The target is a bacterial protein N-acetyltransferase of the RimJ/RimL family.

Target sequence: MQIPPSSFTVNTGRCTIRSASVSDAATLAALRIAIDGETEFLDRAPGEGVITPEQFARLIEDDSQAPNHLFLVALVDGQMIGFLRCEGSPLRRLRHKVELGICLLQASCGLGIGRRLLQRAIEWADQAQIVKMSLSVLATNERAIALYQQLGFVREGVLRADKRLADGCYYDTIVMGRCGVIGRDSHD

Starting minibinder, the first reference: MTAAERDAEYRRFLGFMLRLFRRYPDDPEKGLKQLVKAARVNGVDPEGLRVLEERFREEYEEYRRRRR

Predicted complex (target, then binder):
């Protein structure tokens, strides 16, 4: 689904959040590789499972046509520094919920951009009558967990030994969810 | 690369340079690594990267002088 762009000031720059377009595909491919190389909080090791420009173009096209999908990009002064994707299911029993993923370049963290991306996705989900947003986060990513909690996500479970990192140790994944205003608990 | 093209690349990244100076005020090499990463992601070729590196170092020296 496509949504209107929004803009706000970050320090001395201008941040724009908008729906991805097919012309973003090459930049998104490069961006994903750079982000995966910065952190172990995501699943891909450097150079592993690279998503090609052609694959991103297909994802963008499919997300744009699906009412329960969203693909947002964040640009600061015209430079793409992050993205957020919500993926819904075609299955009738599961169409009420989406899985959320968010990625930012590390140097662009701490400017409120991640919060703004999440807030924009939450606004979309509530307006699109998406009952539930789900995400997975490495248990050691305390900053991200705190941000999700501030935005109404609650802890729903733990996937033990979900990921093995470069130190050879196994790490747990926290599953979190947010129910929207149309959720069962809101109709009193 | 023409002088106009160099100036356009500089203007595209000036705001980001200023944020990097504030984020890494005493570690300009870390700031430069982050500039190069973002520029590369956003399609800046090797010649453009050299221009941005030169401008970053020049702007950092000016930033340092103003802080004193």
């Amino acid at each position: 689904m496509q949504i209107p762009p929004s803009s706000f000031t970050v320090n001395t720059g201008r941040c724009t959040i908008r729906s991805a377009s097919v012309s973003d595909a090459a930049t998104l491919a490069a961006l994903r590789i750079a982000i995966d190389g910065e952190t172990e909080f995501l699943d891909r090791a450097p150079g592993e499972g690279v998503i090609t420009p052609e694959q991103f173009a297909r994802l963008i096209e499919d997300d744009s046509q699906a009412p329960n999908h969203l693909f947002l990009v964040a640009l600061v002064d015209g430079q793409m520094i992050g993205f957020l994707r919500c993926e819904g299911s075609p299955l009738r029993r599961l169409r009420h919920k989406v899985e959320l993923g968010i990625c930012l370049l590390q140097a662009s963290c701490g400017l409120g951009i991640g919060r703004r991306l999440l807030q924009r996705a939450i606004e979309w989900a509530d307006q699109a009558q998406i009952v539930k947003m789900s995400l997975s986060v490495l248990a050691t990513n305390e900053r991200a967990i705190a941000l999700y909690q501030q935005l109404g996500f609650v802890r729903e479970g733990v996937l033990r030994a979900d990921k093995r990192l470069a130190d050879g140790c196994y790490y747990d994944t926290i599953v979190m969810g947010r129910c929207g205003v149309i959720g069962r608990d809101s109709h009193d | 690369m023409t002088a106009a093209e160099r100036d356009a690349e500089y203007r595209r990244f000036l705001g980001f340079m200023l944020r990097l100076f504030r984020r890494y005020p005493d570690d300009p090499e870390k700031g430069l690594k982050q500039l190069v990463k973002a520029a590369r992601v956003n399609g800046v070729d090797p010649e453009g990267l050299r221009v941005l590196e030169e401008r970053f170092r020049e702007e950092y020296e000016e930033y340092r002088r103003r802080r004193r």

All structures and binding outcomes here are computed predictions, not measurements.

## Mutant 1

With p.Gln34Ala/p.Asn42Lys, predicted affinity falls sharply. In the reference's second helix, Gln34 rests against target Ala107, while Asn42 meets Gln79 and hydrogen-bonds to the Met80 backbone. Losing either interaction could matter, but the mutant has no reliable docked position to inspect.

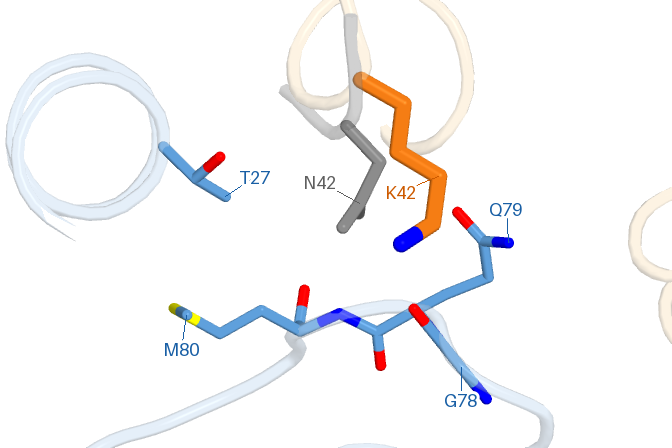
Mutation p.Asn42Lys overlaid on the reference pose near Gln79 and Met80, with the old side chain gray, the new one orange and target residues blue. Dashes in these pictures mark polar contacts in a single prediction; the discussion ignores those that don't recur across predictions.

## Mutant 2

Predicted binding is improved by p.Arg12Lys/p.Lys37Ile, which becomes the reference. Binder position 12 still only grazes target Asp77 and Gln79. Ile37 gives up lysine's salt bridge to target Glu38 and lightly brushes Ala34, Glu38 and Leu105. Meanwhile, binder Phe16 gains contact with Val76, Gln79 and Ile81, which may outweigh the lost charge pair.

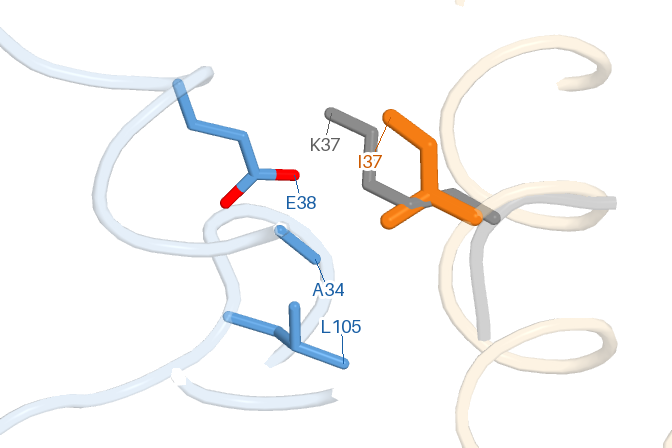
Mutation p.Lys37Ile beside target Ala34, Glu38 and Leu105.

## Mutant 3

The pair p.Lys12Leu/p.Arg19Tyr greatly reduces predicted binding, and no dependable pose emerges. Both mutations remove positive charge from the first helix near target Asp77. Lys12 makes little contact, whereas Arg19 lies against target Leu111 and pairs with Asp77 in the starting design, so its replacement is the likelier cause.

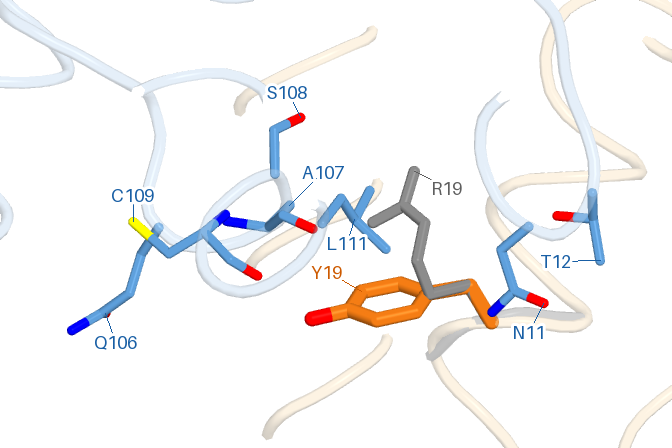
Mutation p.Arg19Tyr overlaid on the reference pose near target Asn11, Thr12 and Leu111.

## Mutant 4

Predicted affinity rises markedly with p.Phe16Trp/p.Arg23Lys/p.Ala38Val, and all three are carried forward. Trp16 keeps phenylalanine's contacts with target Val76 and Ile81, trades Gln79 for Ala107 and Ser108, and hydrogen-bonds to the Val76 backbone, which a phenyl ring cannot do. Lys23 retains arginine's bonds to the backbone of target Gln106 and Cys109, but not Ala107.

Where Ala38 only skims target Leu105, Val38 sits against Gln79 and Ile81, and neighbouring Ile37 now settles onto Leu105. Fuller hydrophobic packing and the indole hydrogen bond plausibly explain the gain, though no mutation is tested alone.

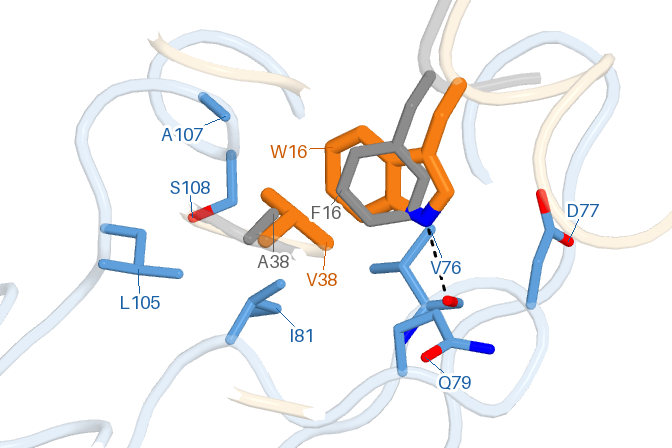
Mutations p.Phe16Trp and p.Ala38Val among target Val76, Gln79, Ile81 and Ala107.

## Mutant 5

For p.Ala3Arg/p.Gln34Glu/p.Val36Leu, predicted binding is essentially unchanged, and the reference stays. Binder positions 3 and 36 make no lasting target contact before or after. Glu34 still lies against target Gln106 and Ala107 but loses the hydrogen bond to Gln106. That bond appears dispensable, as do the Trp16 contact with target Ser108 and the Lys23 bond to Cys109, which also disappear.

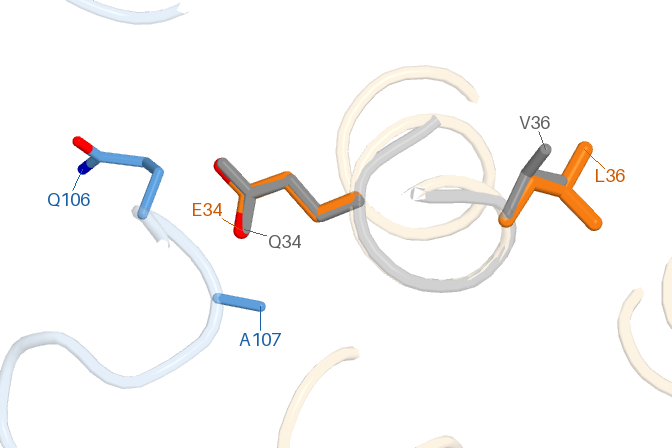
Mutations p.Gln34Glu and p.Val36Leu, shown with target Gln106 and Ala107.

## Mutant 6

Introducing p.Lys23Ile/p.Asn42Tyr makes predicted affinity fall steeply, leaving the binder's placement uncertain. Isoleucine cannot reproduce the Lys23 side-chain bonds to the target backbone at Gln106 and Cys109. Tyrosine is much bulkier than Asn42 and may fit poorly beside target Gln79 and Met80.

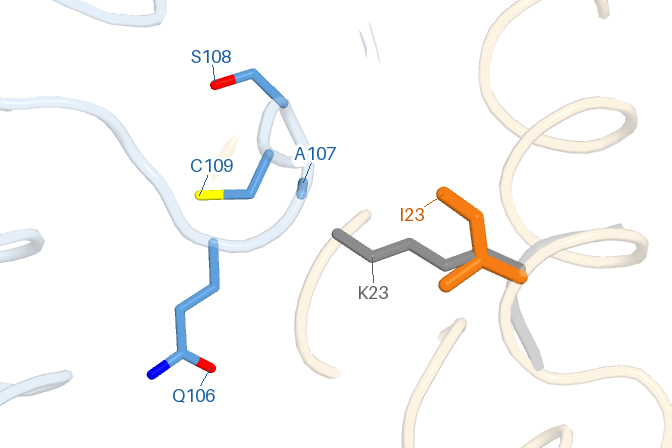
Mutation p.Lys23Ile overlaid on the reference pose near target Gln106 through Cys109.

## Mutant 7

Predicted binding is strongly reduced with p.Lys23Glu/p.Asn42His. His42 preserves asparagine's contacts, including the bond to the target Met80 backbone. Glu23, however, loses lysine's bonds and merely skirts target Cys109 and Gly110, probably because a carboxylate cannot donate hydrogen bonds to backbone carbonyls. Binder Trp16 also shifts its bond from Val76 to Gln79, and Val38 leaves Gln79. The evidence points toward position 23 without clearing His42.

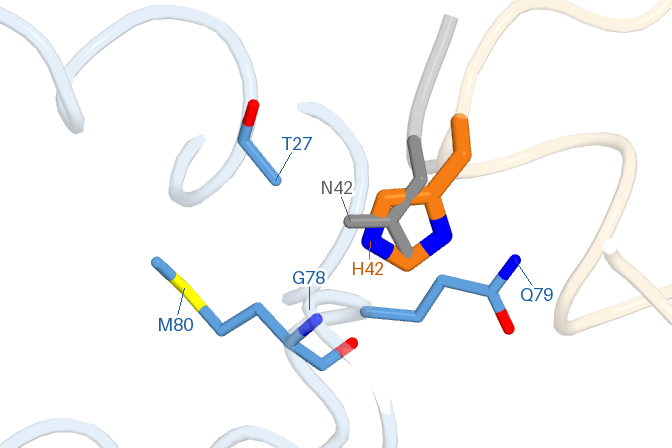
Mutation p.Asn42His beside target Gln79 and Met80.

## Mutant 8

The combination p.Arg22Glu/p.Gln34Glu leaves predicted affinity about level and is not kept. Binder position 22 loses only a glancing contact with target Asn11. Glu34 again stays against Gln106 and Ala107 without the hydrogen bond, and Lys23 again lets go of Cys109. Negative charge seems tolerated at both mutated positions.

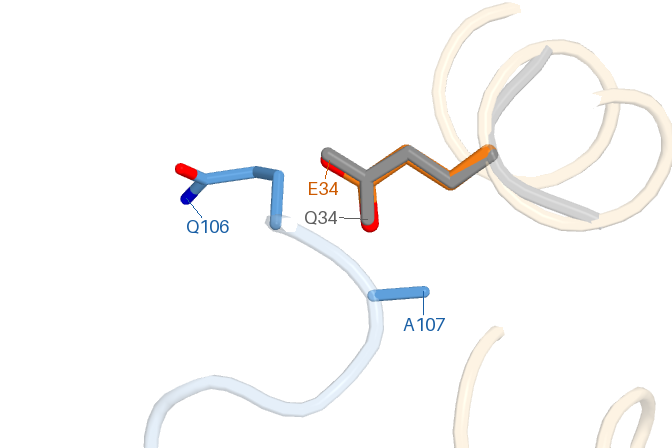
Mutation p.Gln34Glu next to target Gln106 and Ala107.

## Mutant 9

With p.Tyr10Ala/p.Leu18Gln, predicted binding is improved, giving a new reference. Both mutations replace large hydrophobic side chains in the first helix, but neither position touches the target consistently before or after. The contacts do not explain this gain.

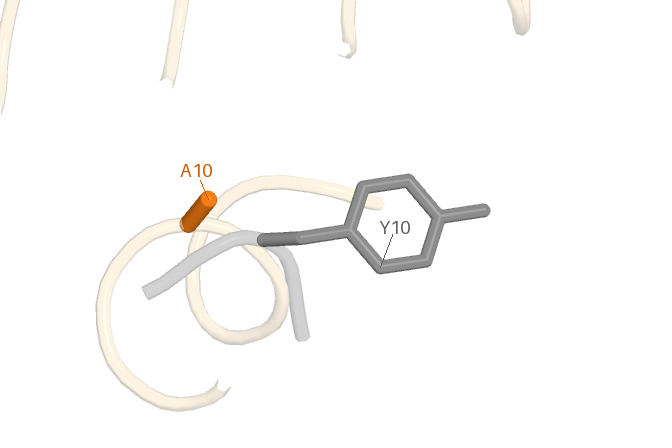
Mutation p.Tyr10Ala, with no target residue near enough to draw.

## Mutant 10

A large fall in predicted affinity follows p.Val41Lys/p.Asn42Gln, with no trustworthy pose. Val41 covers Ala30 and Leu31 on a target helix, a nonpolar patch likely to suit lysine poorly. Gln42 keeps asparagine's amide, but its extra length may misalign the bond to the target Met80 backbone.

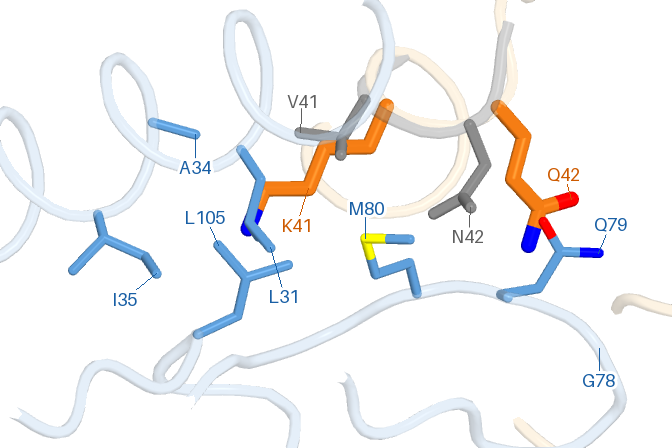
Mutations p.Val41Lys and p.Asn42Gln overlaid on the reference pose near target Leu31, Gln79 and Met80.

## Mutant 11

Under p.Arg19Ile/p.Gln34Val/p.Asn42Ala, predicted binding is heavily reduced and docking is unresolved. Ile19 cannot form arginine's salt bridge with target Asp77, Val34 has less reach toward Gln106 and Ala107, and Ala42 has no side-chain group to bond with Met80. Any of these could contribute.

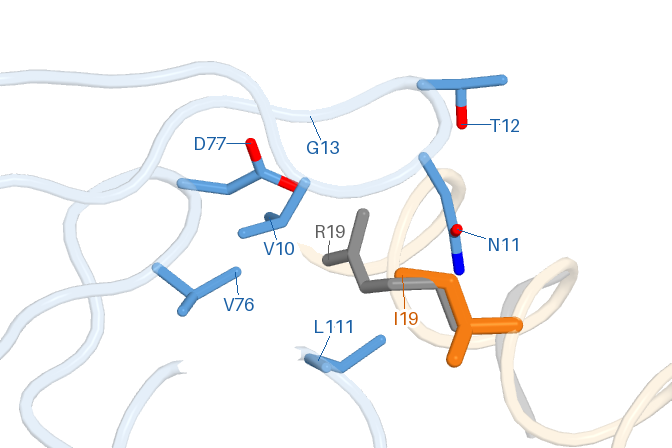
Mutation p.Arg19Ile overlaid on the reference pose near target Asp77 and Leu111.

## Mutant 12

Predicted affinity drops far below the reference with p.Lys23Gly/p.Asn42Asp, and no convincing complex results. Glycine removes the side chain that bonds to target Gln106 and Cys109, and may loosen the binder's helix. Aspartate matches asparagine in size but lacks its hydrogen-bond donor, which the Met80 interaction may need.

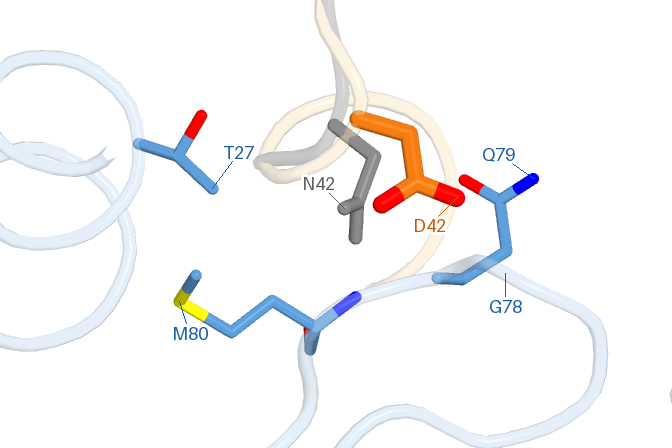
Mutation p.Asn42Asp overlaid on the reference pose near target Gln79 and Met80.

## Mutant 13

For p.Arg19Asn/p.Arg22Lys/p.Gln34Met, predicted binding is reduced. Short, neutral Asn19 meets target Thr12 in place of Asp77 and Leu111. Lys22 loses arginine's faint contacts, while Met34 keeps glutamine's packing. Binder Trp16 loses its Val76 bond and picks up Thr12 and Leu111, and Val38 exchanges Gln79 and Ile81 for Leu105. The missing Asp77 salt bridge may let the interface slip.

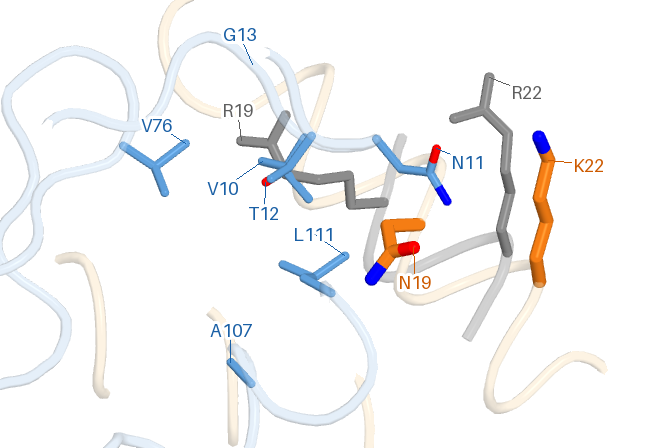
Mutations p.Arg19Asn and p.Arg22Lys near target Asn11, Thr12 and Leu111.

## Mutant 14

The mutations p.Gly15Val/p.Arg22His/p.Lys23Arg lower predicted affinity, despite some added contacts. Val15 presses on target Asp77, His22 loses light contact with Asn11 and Thr12, and Arg23 adds a bond to the Ala107 backbone. However, binder Trp16 leaves Ser108 and Leu20 leaves Ala107. That lost packing, or a nonpolar group against charged Asp77, may account for the decline.

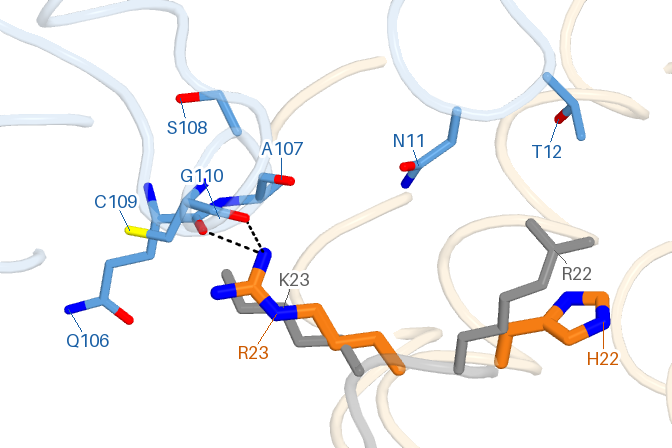
Mutations p.Lys23Arg and p.Arg22His near target Asn11, Thr12 and Gln106 through Gly110.

## Mutant 15

With p.Gln34Met/p.Asn42Lys, predicted affinity falls sharply and the binder finds no credible pose. Met34 maintains contact with target Gln106 and Ala107 in mutant 13, so suspicion rests on Lys42. As in mutant 1, a long, charged side chain replaces the compact amide that bonds to target Met80.

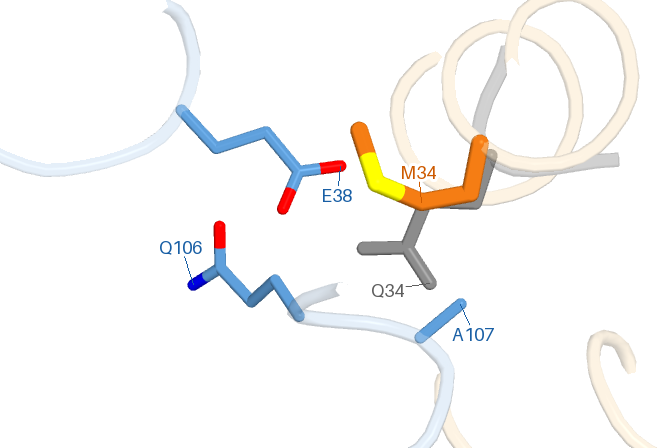
Mutation p.Gln34Met overlaid on the reference pose near target Glu38, Gln106 and Ala107.

## Final design

Mutant 9 is the best design, with predicted binding greatly improved over the start and a confidently modelled interface. It carries p.Tyr10Ala/p.Arg12Lys/p.Phe16Trp/p.Leu18Gln/p.Arg23Lys/p.Lys37Ile/p.Ala38Val.

Final sequence: MTAAERDAEARKFLGWMQRLFRKYPDDPEKGLKQLVIVARVNGVDPEGLRVLEERFREEYEEYRRRRR

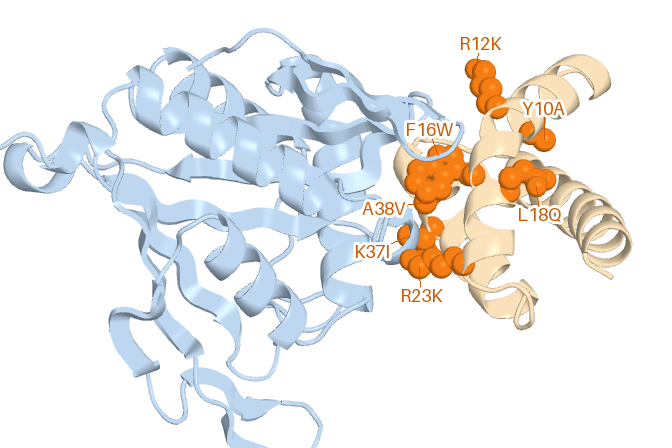
The final complex, with the target pale blue, the binder pale orange and side chains that differ from the start as orange spheres.

The predictions favor a hydrophobic centre: binder Trp16 between target Val76, Ile81 and Ala107, bonded to the Val76 backbone, with Val38 on Ile81, Ile37 on Leu105 and Val41 on Ala30 and Leu31. Binder Phe13 and Leu20 add packing against Gln79 and Ala107.

Around this centre, they favor a long cation, Arg19, for target Asp77, a positively charged donor, Lys23, for the Gln106 and Cys109 backbone, and a compact amide, Asn42, for the Met80 backbone. Every mutant replacing Asn42 has much lower predicted affinity, although each carries other mutations too. Binder positions 22 and 34 appear more forgiving and accept glutamate. The changes to avoid, on these predictions, are replacing Asn42, removing the positive charge at 19 or 23, and probably placing a charge at 41.